# Nanobody design against O-acetyl-ADP-ribose deacetylase

Target, O-acetyl-ADP-ribose deacetylase: MTRRLPHDARKRGASDRLQVVLDDLTMMNVDAIVNAANETMLGGGGVDGAIHRWAGRELLEACRAVPEVRPGIRCPTGEARITPGFRLSARYVIHTVGPIWHGGQRREPELLASCYRKSLALAREYGLRSIAFPAISCGAYGFPLERAAKIAVREARAFLARDTTLERVLLVAFDDTVHSALRQAATISSSAKKGSD

Starting nanobody, numbered sequentially: QVQLQESGGGLVQAGGSLRLSCAASGRTSDIMIMGWFRQAPGKEREFVAAIFLIDGATNYADSVKGRFTISRDNAKNTVYLQMNSLKPEDTAVYYCAAFVVVRGGPSASYWGQGTQVTVSS

Modelled complex:
């Protein structure tokens, strides 16, 4: 039901454009899905591997076209890059590299926030109307899930408060544990925002 | 839906220059990235240079930085690769590629047939 935004947009503020869903990111019919990439952008495990498998080999070729800012590094941690989505339902893939968790003293929260900000900025630059995020850094990278969920919701809402063109931001959970954490973060932030009105 | 035609390859002595051209036709408004890849005998195809059409940003492989320049002719849907200070290790078949996002549909890649560049020592 991803194509019903125009009717709902007449009634919605920034917080109504943010949704938390339990679903398969690789199957989302959105303008862009966000890939939790590594700094080479040349594939990996987890959601990165699934995105490459579904997109086909052309995604790897497009990733190779992304410039290296240092030897072997196409997308530094906290940054984002964009490619076509090829055989995915999504039109684009936005590749971002979240921090590996080392206890929180190496600017990991700031770097994770930057992933959301930079990905949303690319979505705006390309005129995209919808974008879907995985729980960046919450798998093998070890970012504490509740903290990561709060950052995701905060950054998406802050962006949507300033942007009127993006119609839908989806925070996509692959399982119930991630889904519950994201919903809790969205409920807490939504309650605080409504309370201040 | 996009056709690519390369030209400009040939034989050149080390230190020389060549300019490759790639003319795109068909649904060119959907092209997101145009670029050049090359493949030497016995090696995998490698990235050379690309240009992002939304903002004109250019990218180069480390092995060609400072020697090669990618540019675009806004009027003709053509990209060029100016190759200066050529070295024998630049010898390869050069392929033009276009990475396309179709509005309301899937994306795709399109490739030219390739043009041979041979750099003699």
């Amino acid at each position: 039901m991803t194509r019903r935004l125009p009717h709902d947009a007449r009634k919605r503020g920034a917080s109504d454009r943010l949704q938390v869903v339990l679903d398969d990111l690789t199957m989302m019919n959105v303008d862009a899905i966000v890939n939790a990439a590594n700094e080479t952008m040349l594939g990996g495990g987890g959601v990165d591997g699934a995105i490459h498998r579904w997109a086909g080999r052309e995604l790897l070729e497009a990733c190779r076209a992304v410039p290296e800012v240092r030897p072997g590094i196409r997308c530094p941690t906290g940054e984002a890059r964009i490619t076509p989505g090829f055989r995915l339902s999504a039109r684009y893939v936005i590749h971002t590299v979240g921090p590996i968790w080392h206890g929180g003293q190496r600017r990991e929260p700031e770097l994770l926030a930057s992933c959301y900000r930079k990905s949303l900025a690319l979505a705006r630059e390309y005129g995209l109307r919808s974008i879907a995020f995985p729980a960046i850094s919450c798998g093998a990278y070890g970012f504490p899930l509740e903290r990561a969920a709060k950052i995701a919701v905060r950054e998406a809402r802050a962006f949507l408060a300033r942007d009127t063109t993006l119609e839908r931001v989806l925070l996509v959970a692959f399982d119930d544990t991630v889904h519950s954490a994201l919903r809790q973060a969205a409920t807490i932030s939504s309650s605080a925002k409504k309370g201040s009105d | 839906q996009v056709q690519l035609q390369e030209s400009g390859g040939g034989l050149v002595q080390a230190g020389g220059s060549l300019r490759l051209s790639c003319a795109a036709s068909g649904r060119t408004s959907d092209i997101m990235i145009m670029g050049w890849f090359r493949q030497a005998p016995g090696k995998e195809r490698e990235f050379v240079a690309a240009i992002f059409l939304i903002d004109g940003a250019t990218n180069y492989a480390d092995s060609v930085k400072g020697r090669f320049t990618i540019s675009r002719d806004n009027a003709k849907n053509t990209v060029y690769l100016q190759m200066n200070s050529l070295k024998p290790e630049d010898t390869a078949v050069y392929y033009c590629a276009a990475f396309v996002v179709v509005r309301g549909g899937p994306s795709a890649s399109y490739w030219g047939q390739g043009t041979q560049v041979t750099v003699s020592s």

All structures and binding effects here are computed predictions, not experimental findings.

## The CDR loops and the target's strands

The first variant is M32F/V101F/S107L. In CDR1, M32 rests against target I82, T83, P84, Y92 and Y126. In CDR3, V101 meets target P84, R91 and Y92, while S107 hydrogen-bonds to the backbone of target G85 and F86. These changes may render the binder far less potent than the starting design, our first template. No reliable pose emerges. Three larger side chains may crowd a close fit, though none can be blamed individually.

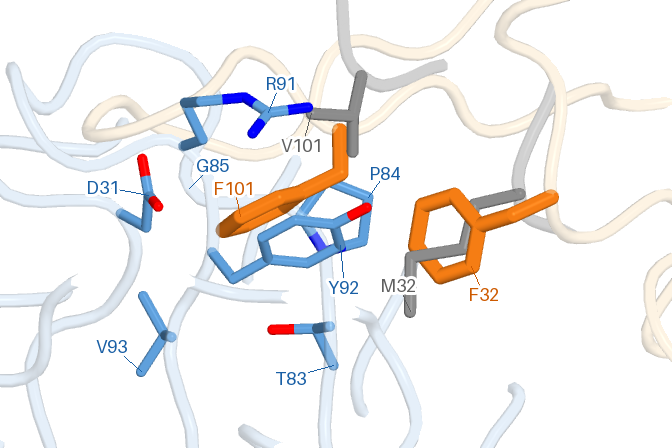
M32F and V101F overlaid on the earlier pose near target P84, R91 and Y92, with old side chains gray, new ones orange and target residues blue. The close-ups each come from a single predicted structure, whose polar contacts are dashed; the text counts only contacts that most of the models share.

G105F adds a ring to a CDR3 position that only grazes target R91. Carrying it, the modelled complex appears about as stable as the template, which stays. Binder S109 gains a backbone hydrogen bond to target E58, but F105 finds no lasting partner and probably faces solvent.

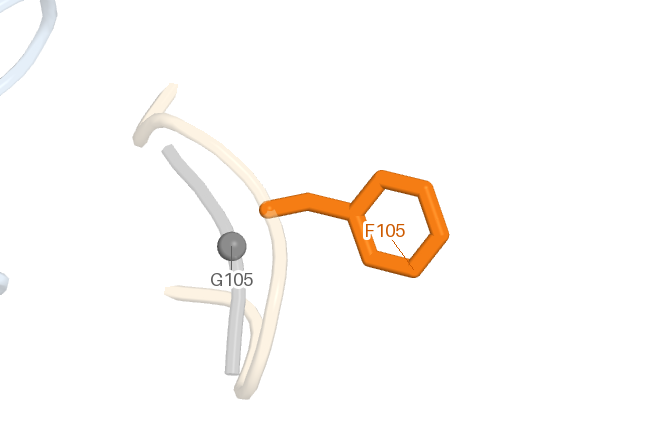
G105F, with no target residue near enough to draw.

Next is I54Y/D55A/S109D. In CDR2, I54 leans on target Y126 and D55 has no consistent contact; in CDR3, S109 lies against target E58. This variant is predicted to bind far less tightly and is dropped. Its pose is uncertain. An aspartate beside E58 could be repelled, but the other changes may also contribute.

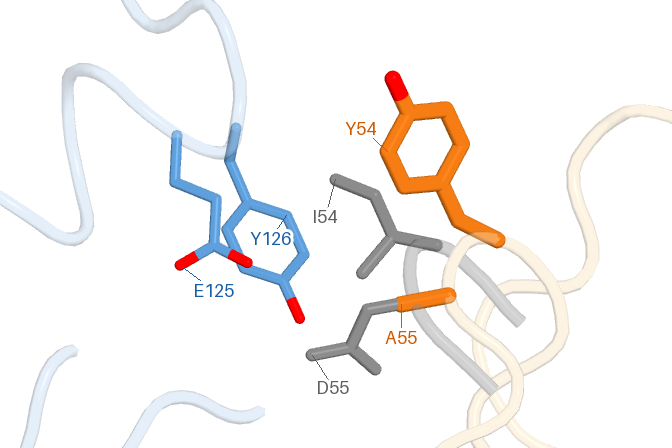
I54Y and D55A overlaid on the earlier pose beside target E125 and Y126.

F52W enlarges a CDR2 ring that just brushes target I82. The predicted call is enhanced binding, and this becomes the template. W52 contacts target A65, V66, P67 and I82 and hydrogen-bonds to the A65 backbone. The indole likely fills space that phenylalanine leaves open, and it brings an NH donor that phenylalanine lacks.

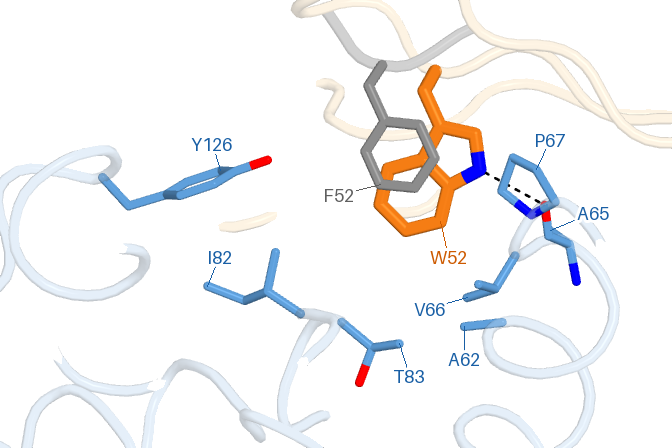
F52W among target A65, V66, P67 and I82.

## CDR3 near target R91

V102P replaces a residue in marginal contact with target R91. Introduced into the binder, it improves the predicted affinity and is carried forward. The contact stays marginal, so it doesn't explain the gain. Proline may hold the loop in a shape suited to binding.

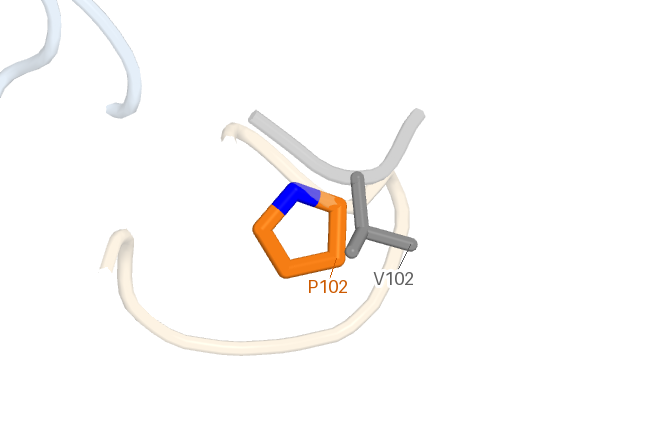
V102P, with no target residue close enough to show.

R103P alters the next residue, which also skims target R91. It may leave the binder about as potent as the template, and is not kept. P103 makes a backbone hydrogen bond to R91, but neither that nor removing a positive charge near this arginine brings a clear benefit.

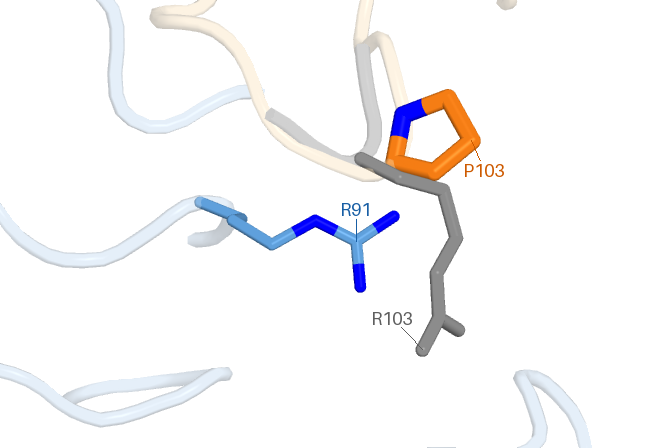
R103P beside target R91.

## CDR2 and CDR3 along the target's helix and adjoining loops

N59F replaces a CDR2 asparagine that, in the current template, hydrogen-bonds to the backbone of target R64 and V66 and touches V66 and P67. The modelled complex appears far less stable, so the template stays. The binder cannot be placed reliably. A phenyl ring forfeits those bonds and is probably too bulky so close to the target's backbone.

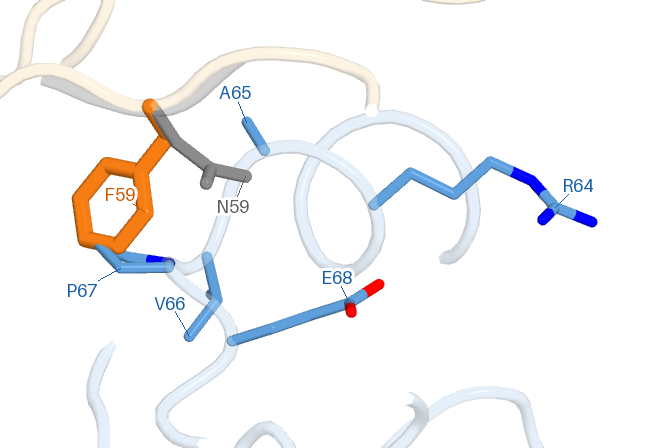
N59F overlaid on the earlier pose near target R64, V66 and P67.

S109H changes the serine lying against target E58. This variant is expected to bind far less tightly and is discarded. Yet H109 keeps the E58 contact and adds a hydrogen bond to target E61, so the contacts don't account for the loss. The site may simply need a small residue.

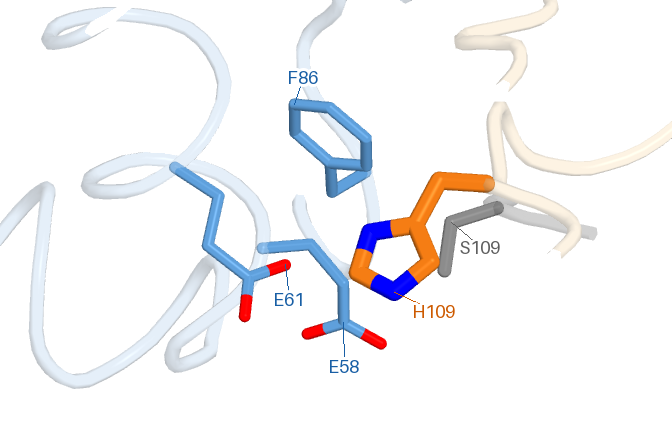
S109H with target E58, E61 and F86.

I54L/F99Y/P102G changes the contact with target Y126, a CDR3 ring nestled against target E61, A62 and F86, and the proline near target R91. The prediction is sharply reduced binding, and the template stands. No dependable pose is found. The tyrosine hydroxyl may not fit, or glycine may loosen the loop; this variant can't separate the causes.

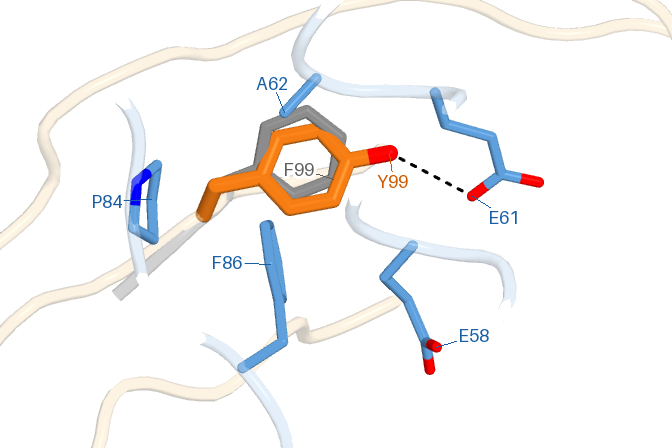
F99Y near target E61, A62 and F86.

S107M replaces the serine hydrogen-bonded to the backbone of target F86. The predicted affinity is badly compromised, so the change is rejected. M107 has no persistent contact, binder A108 now meets F86, and binder V101 loses target P84. A small polar residue seems to seat this stretch of CDR3, which also fits the earlier S107L variant.

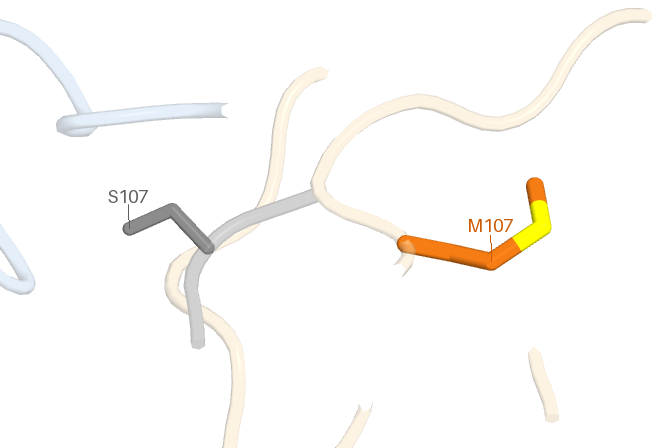
S107M, with the old binder overlaid on the new pose and no target residue close enough to draw.

I33L/I54L/N59P involves a CDR1 residue lightly touching target A62 and P84, the contact with target Y126, and the asparagine bonded to target R64 and V66. Together they may make the binder more potent, and they form the new template. L33 grazes target A65, L54 keeps Y126, and P59 sits against target A65 and P67. The asparagine's hydrogen bonds are gone, as is binder W52's contact with target I82.

No single change can take the credit, but those bonds are evidently dispensable here, which points to bulk as the trouble with N59F. L54's presence also shifts suspicion for the I54L/F99Y/P102G result toward the other two changes.

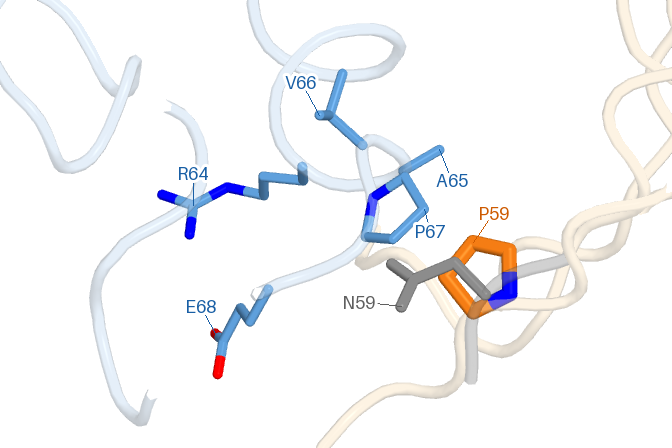
N59P beside target R64, A65, V66 and P67.

## The edge and center of the interface

G105R revisits the glycine at the fringe of target R91. The computed complex appears as stable as the template, which is retained. R105 has only the same glancing contact. With phenylalanine also neutral, this side chain probably points away from the target.

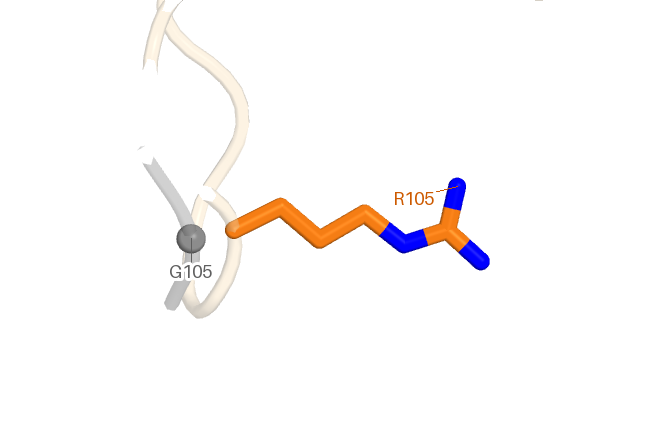
G105R, with no target residue within drawing range.

L54F/P59Y/F99Y puts rings against target Y126 and against target A65 and P67, and adds a hydroxyl to the ring contacting target E61, A62 and F86. The variant is predicted to bind far less tightly and is set aside. It has no trustworthy pose. Crowding at 59 would agree with N59F, although all three changes add bulk.

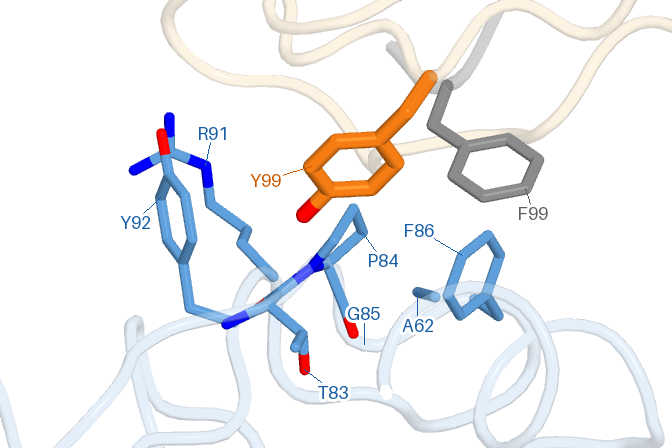
F99Y overlaid on the earlier pose near target A62, P84 and F86.

R103D/S107V/S109Y reverses a charge near target R91 and replaces two serines, which now hydrogen-bond to the target's F86 backbone and to its E58. The predicted call is greatly reduced binding, leaving the template in place. The pose is unresolved. Both serines have already proved sensitive on their own, so they are likelier causes than position 103.

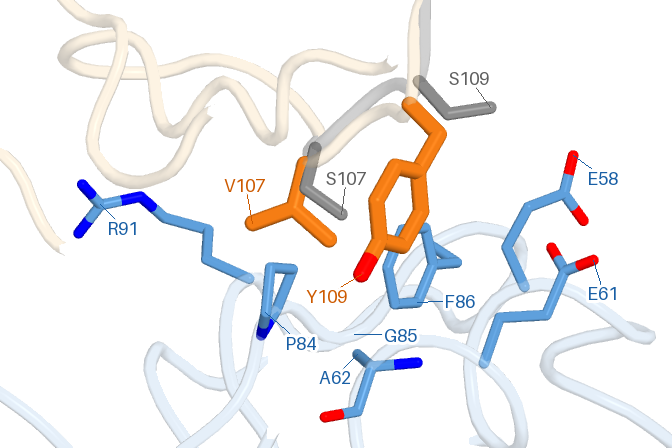
S107V and S109Y overlaid on the earlier pose near target E58, E61 and F86.

L33D/A57G/F99M changes two light contacts, with target A65 and P67 respectively, and the ring against target E61, A62 and F86. The expected affinity falls steeply, and the variant is not adopted. The binder docks differently: D33 touches target G45 and hydrogen-bonds to the backbone of target G46, M99 meets target F174, and G57 has no regular partner. Losing the ring or adding a charge may undermine the original site.

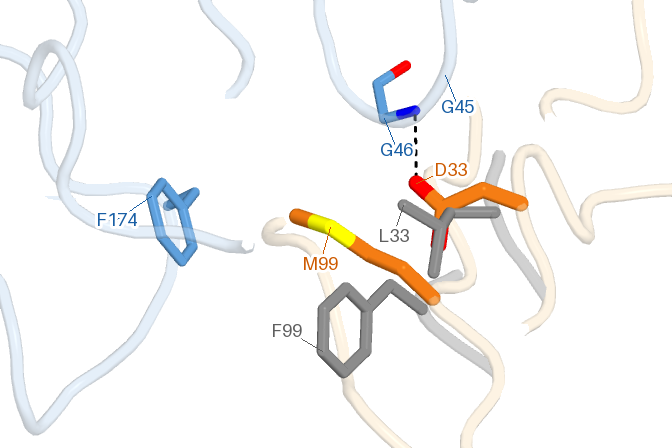
F99M and L33D near target G45, G46 and F174, with the old binder overlaid on the new pose.

## What this target wants

The best design carries I33L/F52W/I54L/N59P/V102P. It is predicted to bind far better than the starting nanobody, with a confidently modelled interface.

Final sequence: QVQLQESGGGLVQAGGSLRLSCAASGRTSDIMLMGWFRQAPGKEREFVAAIWLLDGATPYADSVKGRFTISRDNAKNTVYLQMNSLKPEDTAVYYCAAFVVPRGGPSASYWGQGTQVTVSS

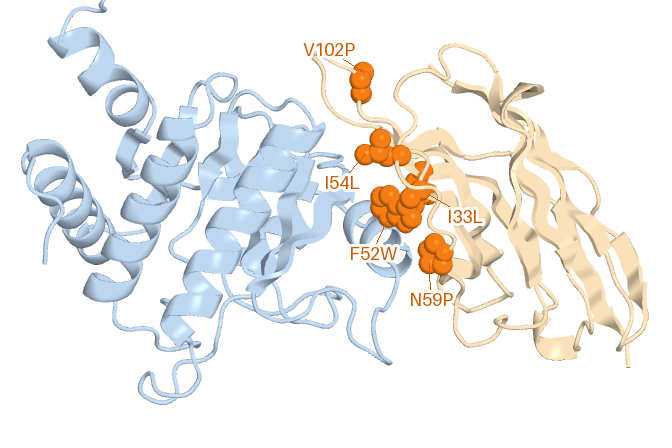
The final complex, with the target pale blue, the binder pale orange and side chains that differ from the start as orange spheres.

The predictions favor closely fitted hydrophobic side chains: binder M32 and V101 on the target's strands around P84 and Y92, and F99 between target E61, A62 and F86. These were only changed in combinations, so their individual importance is inferred. Binder framework residues F37, F47 and W111 cover the target helix from E61 to A65, while binder E44 and R45 form salt bridges with target R57 and E61, respectively.

In CDR2, the predictions favor tryptophan at 52, bonded to the target's A65 backbone. The best design pairs it with an aliphatic residue at 54 against target Y126 and a compact one at 59 against target P67. In CDR3, they favor proline at 102, whose backbone bonds to target R91 in the final model, and serines at 107 and 109 for target F86 and E58.

They argue against aromatic rings at binder position 59, larger side chains at 107 or 109 and, less certainly, replacing F99. The single changes at binder positions 103 and 105 offer little either way.